User: On the helical face of the SufBD protein from Bacillota that this nanobody covers, one phenylalanine stands out, set among leucines, isoleucines and a cysteine. What meets it, and what else matters there? These are the two chains.
Target sequence: MMNDIMKVLRDKDDKKAYAMLKEIIAKSATSEEYYSYFDDFSELMNAKNSYVRIRGFTLCCAQARWDERGKLKNILPGILAQLHDDKPSIRTACLH
Starting nanobody: QVQLQESGGGLVQAGGSLRLSCAASGSIGNIIFMGWYRQAPGKEREQVAGILVERVTSYADSVKGRFTISRDNDTVYLQMNSLKPEDTAVYYCAAIRLVLGPRRLLPGYWGQGTQVTVSS

Computed backbone of the complex, before any changes:
């Protein structure tokens, strides 16, 4: 079950992954059922593909209301450092 | 497409307080992060404080206990108490949007900066 979900979330086919992302985000608004998978979502942020990394970040943030263990706070500095790197999918629109 | 406008900077005596504000305008849907950075002359820009998903805050060690970040809709604030001369810098507002869709992006935006000067 989770292995199949993670396979979709790692896929380069952004349409299938987006549909799965939307479902998890929508359910996480009212249910803690995906919070136990926080570490799996966080691992996506190490992926080579930048869209996969953004999926991981998004899914971790979606668990914020259930994050009683404070996992999001523990990785926040690392997330912000990655958001400022030179990767194309994470860009400062910047001071022109 | 997002504009950030800082206000509240100025000259203050050591030990004093200032409150910075930053209002976001334009295409502001899904701003998932807002924060404050600062840059003193001859130094690299550093994160001062941030707030993610309106819930999770982070502070630089040098300002913990003295500065407080808060967010109200698309305006972020930085309350700066017990100011020290080493807090002198240009303070920049930053924001990150989450653009949901088949091609997800995290575009970031910076304000123009506001000068904070703390005199001895």
């Amino acid at each position: 079950m989770m292995n199949d979900i993670m396979k979709v979330l790692r896929d380069k086919d952004d349409k299938k992954a987006y549909a799965m992302l939307k479902e998890i985000i929508a359910k996480s608004a009212t249910s803690e059922e995906y919070y136990s998978y926080f570490d799996d979502f966080s691992e996506l942020m190490n992926a080579k593909n930048s869209y996969v990394r953004i999926r991981g970040f998004t899914l971790c943030c979606a668990q914020a209301r259930w994050d009683e263990r404070g996992k999001l706070k523990n990785i926040l500095p690392g997330i912000l450092a990655q958001l400022h790197d030179d990767k194309p999918s994470i860009r400062t629109a910047c001071l022109h | 497409q997002v504009q950030l406008q800082e206000s509240g900077g100025g000259l203050v005596q050591a030990g004093g307080s200032l409150r910075l504000s930053c209002a976001a305008s334009g295409s502001i849907g899904n701003i998932i992060f807002m924060g404050w950075y600062r840059q003193a002359p001859g130094k690299e820009r550093e994160q001062v404080a941030g707030i993610l998903v309106e819930r999770v805050t982070s502070y630089a060690d040098s300002v913990k206990g003295r500065f407080t970040i808060s967010r109200d809709n698309d305006t972020v604030y930085l309350q700066m108490n017990s100011l020290k001369p080493e807090d002198t810098a240009v303070y920049y507002c930053a924001a990150i949007r989450l653009v949901l869709g088949p091609r997800r992006l995290l575009p970031g935006y910076w304000g123009q900066g506001t000068q904070v000067t703390v005199s001895s």

Model: That residue is the target's Phe57. In the starting design, the binder's Ile32 (CDR1), Leu52 (CDR2) and Leu106 (CDR3) all rest against it. Around it lie the target's Cys61, Leu72, Leu76 and Leu80, with a more polar edge that includes Tyr18 and Arg55. Both chains are numbered sequentially as shown, not by an antibody scheme. Nothing here was tested in a laboratory: the structures and every effect on binding are a model's predictions. The starting design serves as the first reference.

User: Take a candidate with p.Phe33Tyr in CDR1 and p.Val53Leu in CDR2. Phe33 touches the target's Leu80, and Val53 touches its Cys61. What happens?

Model: This candidate is predicted to bind better, so both substitutions enter the reference. Tyr33 now reaches the target's Leu76 as well as Leu80, and Leu53 adds Leu72 to Cys61. The binder resettles, and Leu52 gives up Phe57 and Cys61. A likely reason is that the larger side chains cover more of the greasy surface, though the pair was not separated.

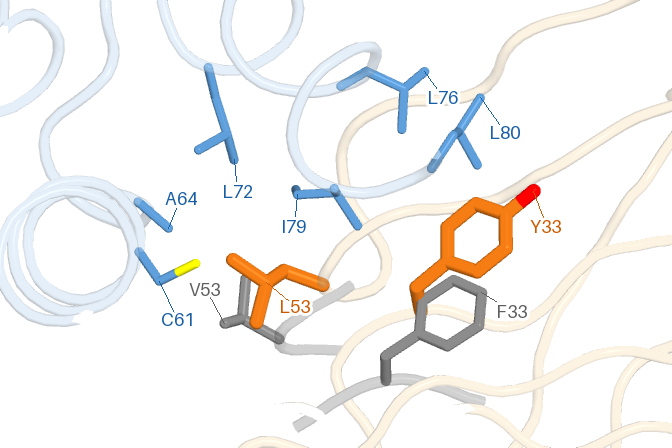
Close-up of p.Phe33Tyr and p.Val53Leu, with the old side chains in gray, the new ones in orange and target residues such as Cys61, Leu72, Leu76 and Leu80 in blue. Each close-up shows one of several predicted models, with close polar atoms joined by dashes; only those that persist from model to model count as bonds in the text.

User: Next, p.Gly101Ser with p.Arg103Lys, both in CDR3. Gly101 makes a hydrogen bond to the target's Tyr18 through its backbone, while Arg103 only grazes Tyr51.

Model: The modelled interaction gets weaker, and the reference stays as it was. Ser101 keeps only a light touch on the target's Tyr18, without the hydrogen bond, and Lys103 has no lasting partner. Leu98 also loses the target's Thr58. The missing contacts may explain the drop, but the pair does not show which substitution is responsible.

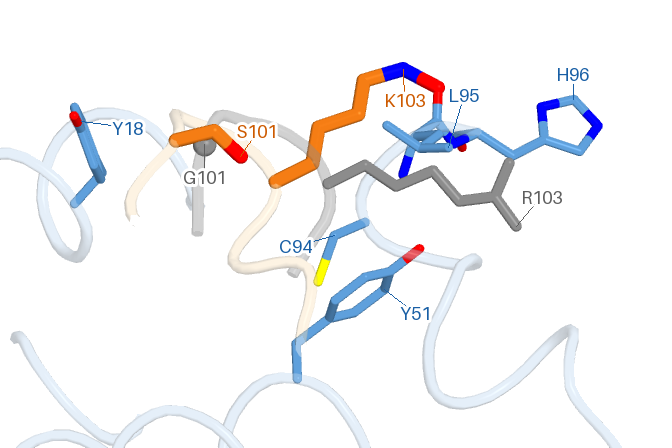
Close-up of p.Arg103Lys and p.Gly101Ser, with target residues including Tyr18 and Tyr51.

User: What about p.Leu100Ile and p.Pro102Ala, again in CDR3? Leu100 lightly touches the target's Tyr18 and Thr58; Pro102 lightly touches Asp14, Tyr18 and Tyr51.

Model: Predicted affinity is essentially unchanged, and neither substitution is kept. Ile100 still grazes the target's Tyr18, and Ala102 now grazes Tyr51 and Ile54. Elsewhere Arg104 loses its salt bridge with the target's Asp14, while Tyr37 gains a hydrogen bond to His84. These gains and losses may roughly cancel.

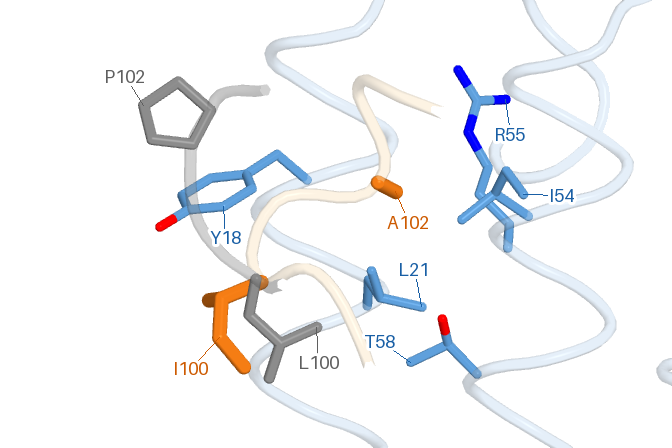
Close-up of p.Leu100Ile and p.Pro102Ala, with target residues including Tyr18, Ile54 and Thr58.

User: Now p.Leu53Tyr in CDR2 with p.Ala94Arg at the start of CDR3. Leu53 lies against the target's Cys61 and Leu72, and Ala94 against Leu83.

Model: This candidate is predicted to bind far worse, so Leu53 and Ala94 remain. The model gives no trustworthy placement for the complex, so there are no new contacts to read. A bulkier, more polar ring at 53 and a charge at 94 both look ill suited to greasy neighbors, but that is an inference, and the two cannot be told apart.

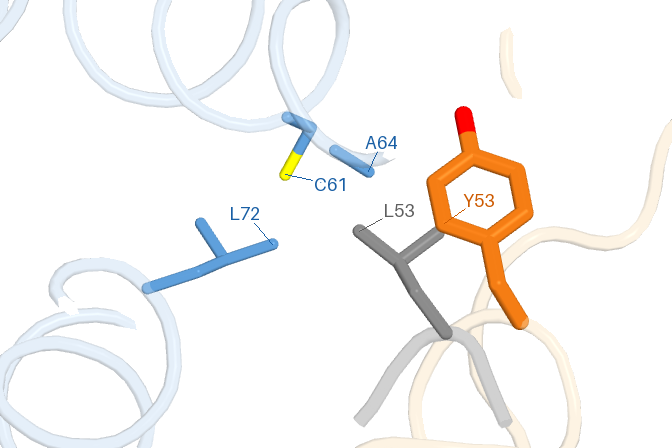
Close-up of p.Leu53Tyr, with the target's Cys61, Ala64 and Leu72.

User: Consider p.Leu98Thr and p.Gly108Arg, both in CDR3. Leu98 packs against the target's Thr58, and Gly108 just brushes Gln82 and Leu83.

Model: Together they are expected to reduce affinity, and the reference does not change. Arg108 gains a good deal: a salt bridge with the target's Asp86, a hydrogen bond to the backbone of Gln82, and packing on Gln82 and Leu83. Thr98, however, only grazes Thr58, and Arg104 loses its salt bridge with Asp14. The new contacts evidently do not make up for the rest in the model, though the pair leaves the cause open.

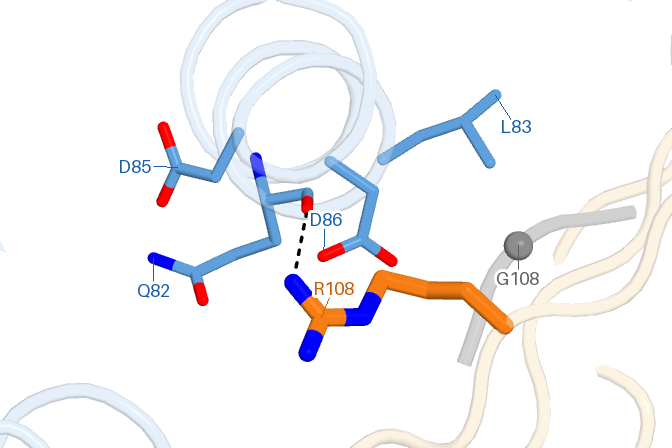
Close-up of p.Gly108Arg, with the target's Gln82, Leu83, Asp85 and Asp86.

User: Then p.Leu52Tyr alone, in CDR2. Leu52 sits among the target's Leu72, Ile75, Leu76 and Ile79.

Model: The modelled interaction gets much weaker, and Leu52 stays. Again the model cannot place the complex reliably, so no replacement contacts can be described. With a single substitution, though, the loss belongs to position 52. Tyrosine is larger than leucine and carries a polar hydroxyl, which probably suits this wholly greasy cluster poorly.

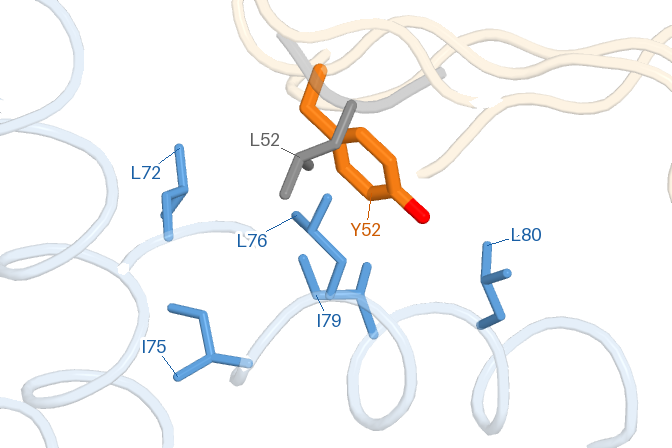
Close-up of p.Leu52Tyr, with target residues including Leu72, Ile75, Leu76 and Ile79.

User: Try p.Arg103Lys by itself, then. Arg103 in CDR3 touches the target's Tyr51 only lightly.

Model: The model expects no real difference in binding, and Arg103 is retained. Lys103 makes the same light contact with the target's Tyr51. The positive charge is preserved and little was at stake in the contact, which fits the flat result. It also suggests that the earlier loss with p.Gly101Ser did not come from the lysine alone.

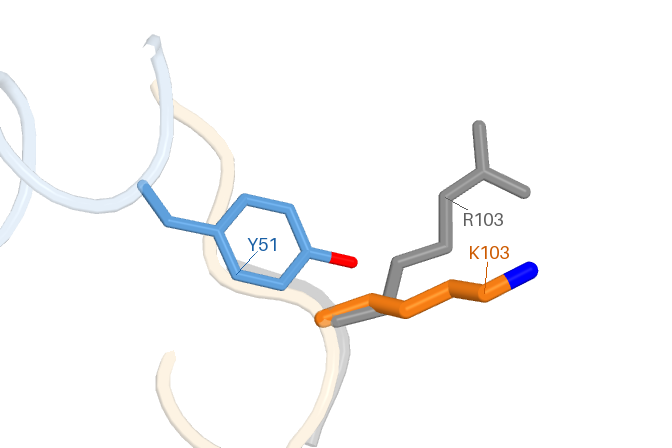
Close-up of p.Arg103Lys, with the target's Tyr51.

User: Next door is p.Arg104Tyr. Arg104 forms a salt bridge with the target's Asp14 and packs on Tyr18, Leu21 and Ile54, but it also sits close to Arg55, which has the same charge.

Model: This candidate is predicted to bind worse, and Arg104 stays. Tyr104 keeps the target's Tyr18 and Leu21 but not Ile54. As the binder shifts, Arg103 takes over the salt bridge with Asp14, and Leu106 picks up Ile54. With so much compensated, the contacts do not explain the loss.

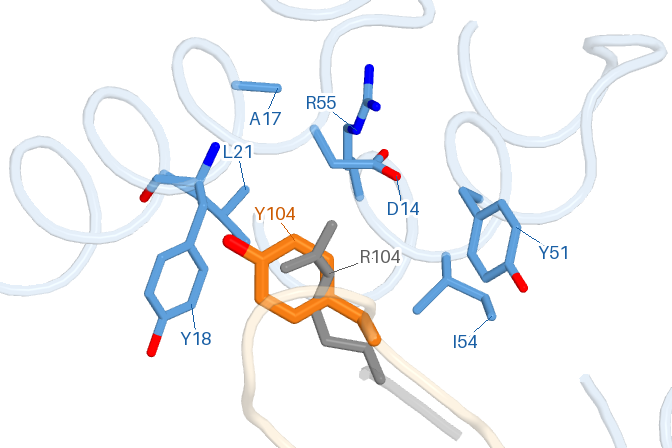
Close-up of p.Arg104Tyr, with target residues including Asp14, Tyr18, Leu21 and Arg55.

User: What does p.Pro102Asp do? Pro102 in CDR3 has light contacts with the target's Asp14, Tyr18 and Tyr51.

Model: Binding is predicted to hold about level, so the substitution is not adopted. Asp102 still grazes the target's Asp14 and Tyr51, while the hydrogen bond from Gly101's backbone to Tyr18 disappears. Placing a negative charge near Asp14 might be expected to hurt, but contact there is slight, and the model shows no clear penalty.

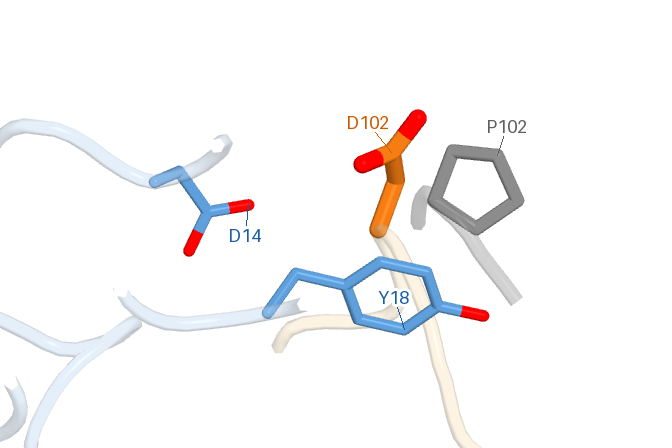
Close-up of p.Pro102Asp, with the target's Asp14 and Tyr18.

User: And p.Leu98Arg? Leu98 in CDR3 packs on the target's Thr58.

Model: It is expected to reduce affinity severely, and Leu98 remains in the reference. Arg98 only skims the target's Thr58. The shifted binder finds other contacts, with Gln47 on Leu80 and Leu106 on Ile54, yet these do not rescue it. Probably a long charged side chain cannot replace leucine's greasy contact here.

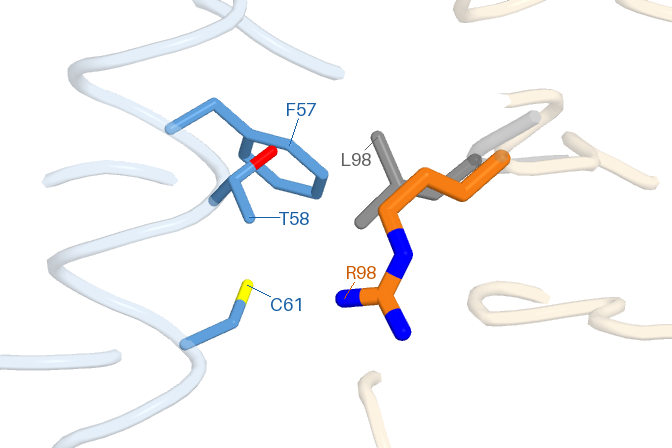
Close-up of p.Leu98Arg, with the target's Phe57, Thr58 and Cys61.

User: Back to position 104, with p.Arg104Pro. The arginine there still has its salt bridge with the target's Asp14, its packing on Tyr18, Leu21 and Ile54, and Arg55 close by.

Model: Here the modelled interaction gets stronger, and Pro104 joins the reference. It packs on the target's Tyr51 and Ile54. The binder moves, bringing Leu52 onto Phe57, Leu100 onto Thr58 and Pro102 onto Asp14, at the cost of Ile96's contact with Ile79 and Gly101's hydrogen bond to Tyr18. A compact, uncharged residue may fit better beside Ile54 and Arg55. Losing the charge cannot be the whole story, since tyrosine lost it too.

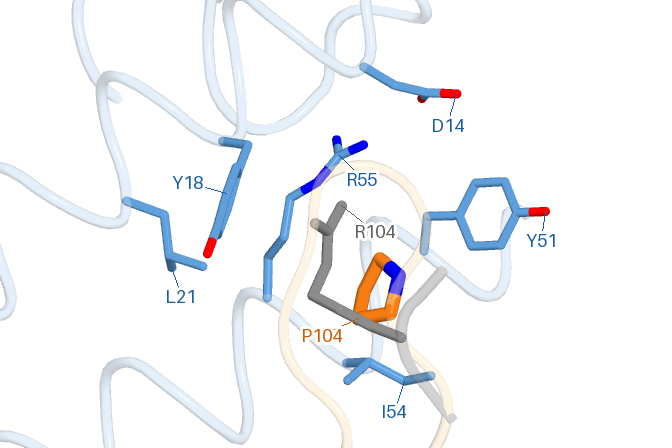
Close-up of p.Arg104Pro, with target residues including Asp14, Tyr51, Ile54 and Arg55.

User: Now that proline is the one being replaced, with p.Pro104Trp. It packs on the target's Tyr51 and Ile54.

Model: The candidate is predicted to bind far worse, and Pro104 is kept. Trp104 turns to the target's Tyr18 and Leu21 instead. Leu100 loses Thr58, and Pro102 loses Asp14 and Tyr18, although Arg103 gains a hydrogen bond to Tyr51. The likely problem is size: the large ring seems to displace its neighbors in the loop.

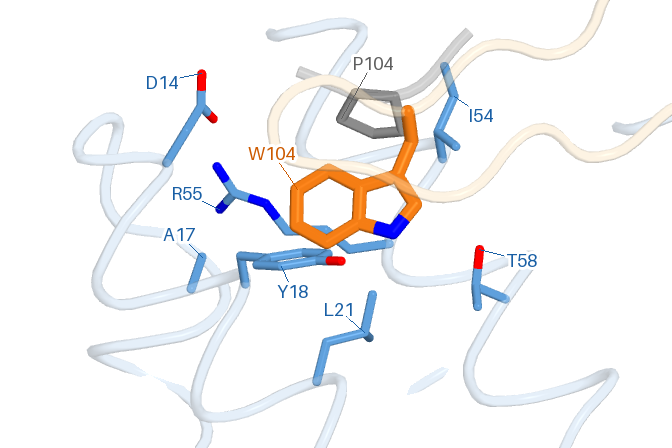
Close-up of p.Pro104Trp, with target residues including Asp14, Tyr18, Leu21 and Ile54.

User: Four at once: p.Val56Met in CDR2, with p.Pro102Asp, p.Leu105Asn and p.Gly108Met in CDR3. Val56 packs on the target's Leu72 and Lys73, and Pro102 on Asp14, Lys15 and Tyr18. Leu105 grazes Ile54, and Gly108 grazes Leu83.

Model: A large loss of affinity is predicted, and none of the four is carried forward. Met56 keeps both of its partners. Asp102 is left with a faint touch on the target's Tyr18, Asn105 has no steady contact, and Met108 merely brushes Ser89. Leu100 also loses Thr58. Thinner CDR3 contact is a plausible reason, but no single substitution can be blamed.

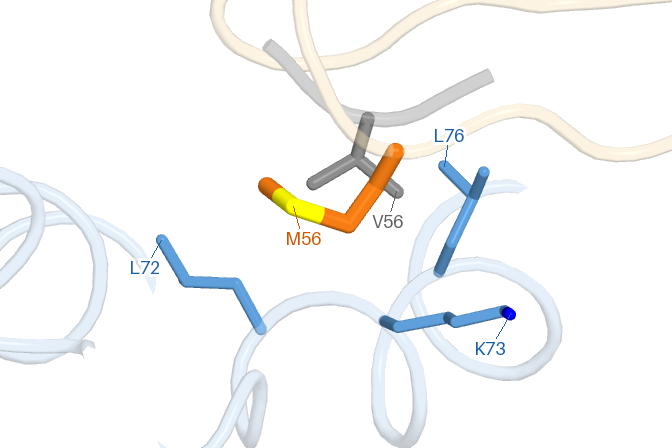
Close-up of p.Val56Met, with the target's Leu72, Lys73 and Leu76.

User: Another set of four: p.Leu52Ile, p.Leu53Met and p.Tyr59Asn in CDR2, and p.Pro104Ala in CDR3. Leu52 touches the target's Phe57, Leu72, Ile75, Leu76 and Ile79; Leu53 touches Cys61; Pro104 touches Tyr51 and Ile54. Tyr59 has no steady contact.

Model: The modelled interaction gets far weaker, and the reference stands. Ile52 holds only the target's Leu72 and Ile79, Met53 packs on Cys61 and Ala64, and Ala104 barely reaches Tyr51 and Ile54. Asn59 still touches nothing steadily. Val56 loses both of its partners too. Reduced greasy contact probably contributes, but the shares cannot be divided.

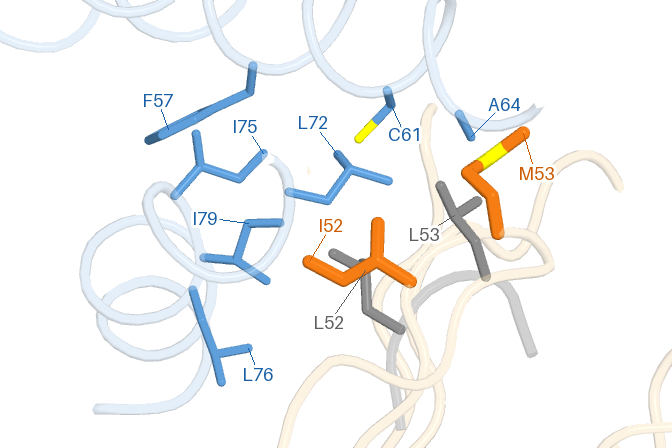
Close-up of p.Leu52Ile and p.Leu53Met, with target residues including Phe57, Cys61, Leu72 and Leu76.

User: Then p.Ile32Val in CDR1 with p.Gly101Thr, p.Arg103Lys and p.Tyr109His in CDR3. Ile32 packs on the target's Phe57, and Gly101 grazes Tyr18. Arg103 now packs on Asp14 and Tyr51 and has a salt bridge with Asp14. Tyr109 has no steady contact.

Model: This combination is expected to enhance affinity, and all four substitutions enter the reference. Val32 keeps the target's Phe57, Thr101 still grazes Tyr18, and Lys103 preserves the salt bridge and packing. His109 remains without a steady partner. The gains appear at unchanged residues: Ile96 reaches Ile79, and Leu100 packs on Tyr18 and hydrogen-bonds to it through its backbone. Which substitution brings this about is unresolved.

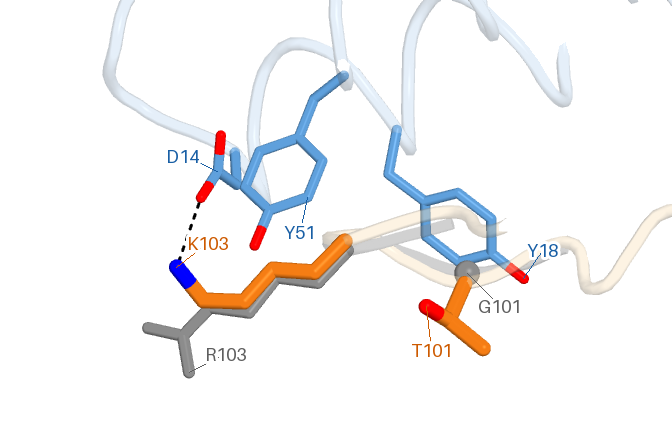
Close-up of p.Arg103Lys and p.Gly101Thr, with the target's Asp14, Tyr18 and Tyr51.

User: What of p.Arg55Phe in CDR2 with p.Ile96Phe, p.Leu98Asn and p.Leu106Tyr in CDR3? Arg55 packs on the target's Ala64, Ile96 on Ile79 and Leu83, Leu98 on Thr58, and Leu106 on Ile54, Phe57, Ile79 and Gln82.

Model: It is predicted to bind far worse, and the four original residues stay. The model offers no dependable arrangement, so the new contacts are unknown. Replacing several well-packed greasy side chains with bulkier or more polar ones is a reasonable suspect, but the substitutions came together.

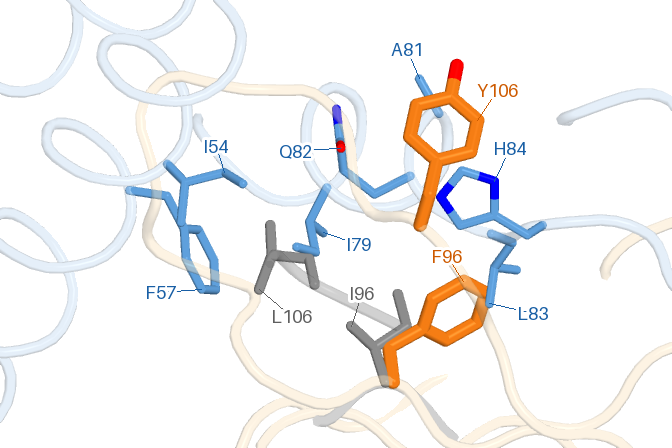
Close-up of p.Leu106Tyr and p.Ile96Phe laid onto the earlier design's pose, with target residues including Ile54, Phe57, Ile79 and Leu83.

User: Position 55 alone, then: p.Arg55Asn. The arginine's contact is with the target's Ala64.

Model: Predicted binding stays about the same, and Arg55 is kept. Asn55 has no steady contact with the target, so the arginine's packing on Ala64 seems to contribute little in the model.

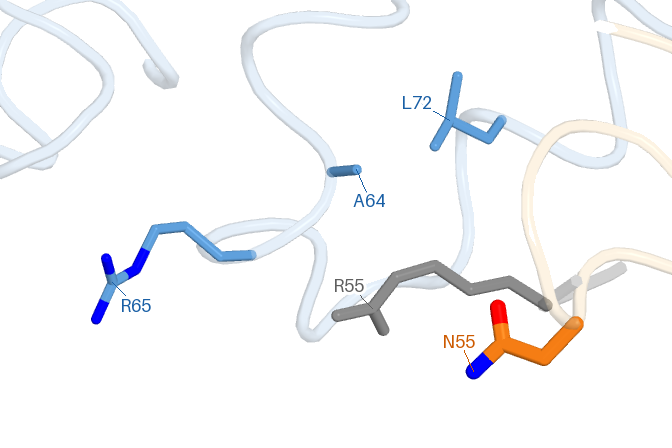
Close-up of p.Arg55Asn, with the target's Ala64, Arg65 and Leu72.

User: Which design finishes as the best overall?

Model: The reference that gained Val32, Thr101, Lys103 and His109, on top of Tyr33, Leu53 and Pro104. It is predicted to bind far better than the starting design, and the model is confident in its interface.
Final design: QVQLQESGGGLVQAGGSLRLSCAASGSIGNIVYMGWYRQAPGKEREQVAGILLERVTSYADSVKGRFTISRDNDTVYLQMNSLKPEDTAVYYCAAIRLVLTPKPLLPGHWGQGTQVTVSS

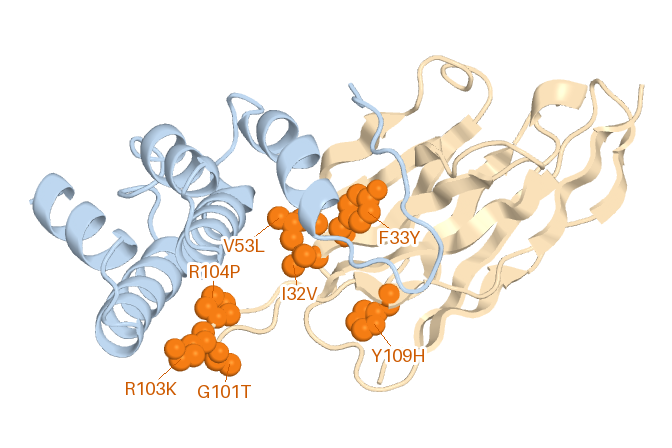
The whole final complex, with the target in pale blue, the binder in pale orange and the side chains that differ from the start as orange spheres.

User: So what does this target want from a binder?

Model: The predictions favor a greasy core with a small, well-placed charge at its edge. In CDR2, leucine at 52 meets the target's Phe57 and Ile75, and tyrosine there is strongly disfavored. Leucine at 53 covers Cys61 and Leu72, though it was never tested alone. In CDR1, valine or isoleucine at 32 can rest on Phe57, while Tyr33 lies on Leu76 and Leu80.

In CDR3, position 98 favors leucine against Thr58. Arginine there is strongly disfavored, and threonine and asparagine appear only in losing combinations. Ile96 and Leu106 also make broad greasy contacts, but their replacements were never isolated. Position 104 favors compact proline beside Tyr51 and Ile54. Arginine does less well, tyrosine and tryptophan are worse still, and alanine appears only in a losing group.

At 103, a positive charge suits the target's Asp14, and lysine matches arginine when swapped alone. Position 55 tolerates asparagine. Position 102 accepts aspartate alone, at least before proline arrives at 104. Position 101 remains open: serine sits in a losing pair, threonine in a winning group.

What to avoid, then, is a bulky ring at 52 or 104 and a charge at 98. Nor should added contacts be trusted by themselves: Arg108 gains a salt bridge with Asp86, yet its candidate is still predicted to bind worse.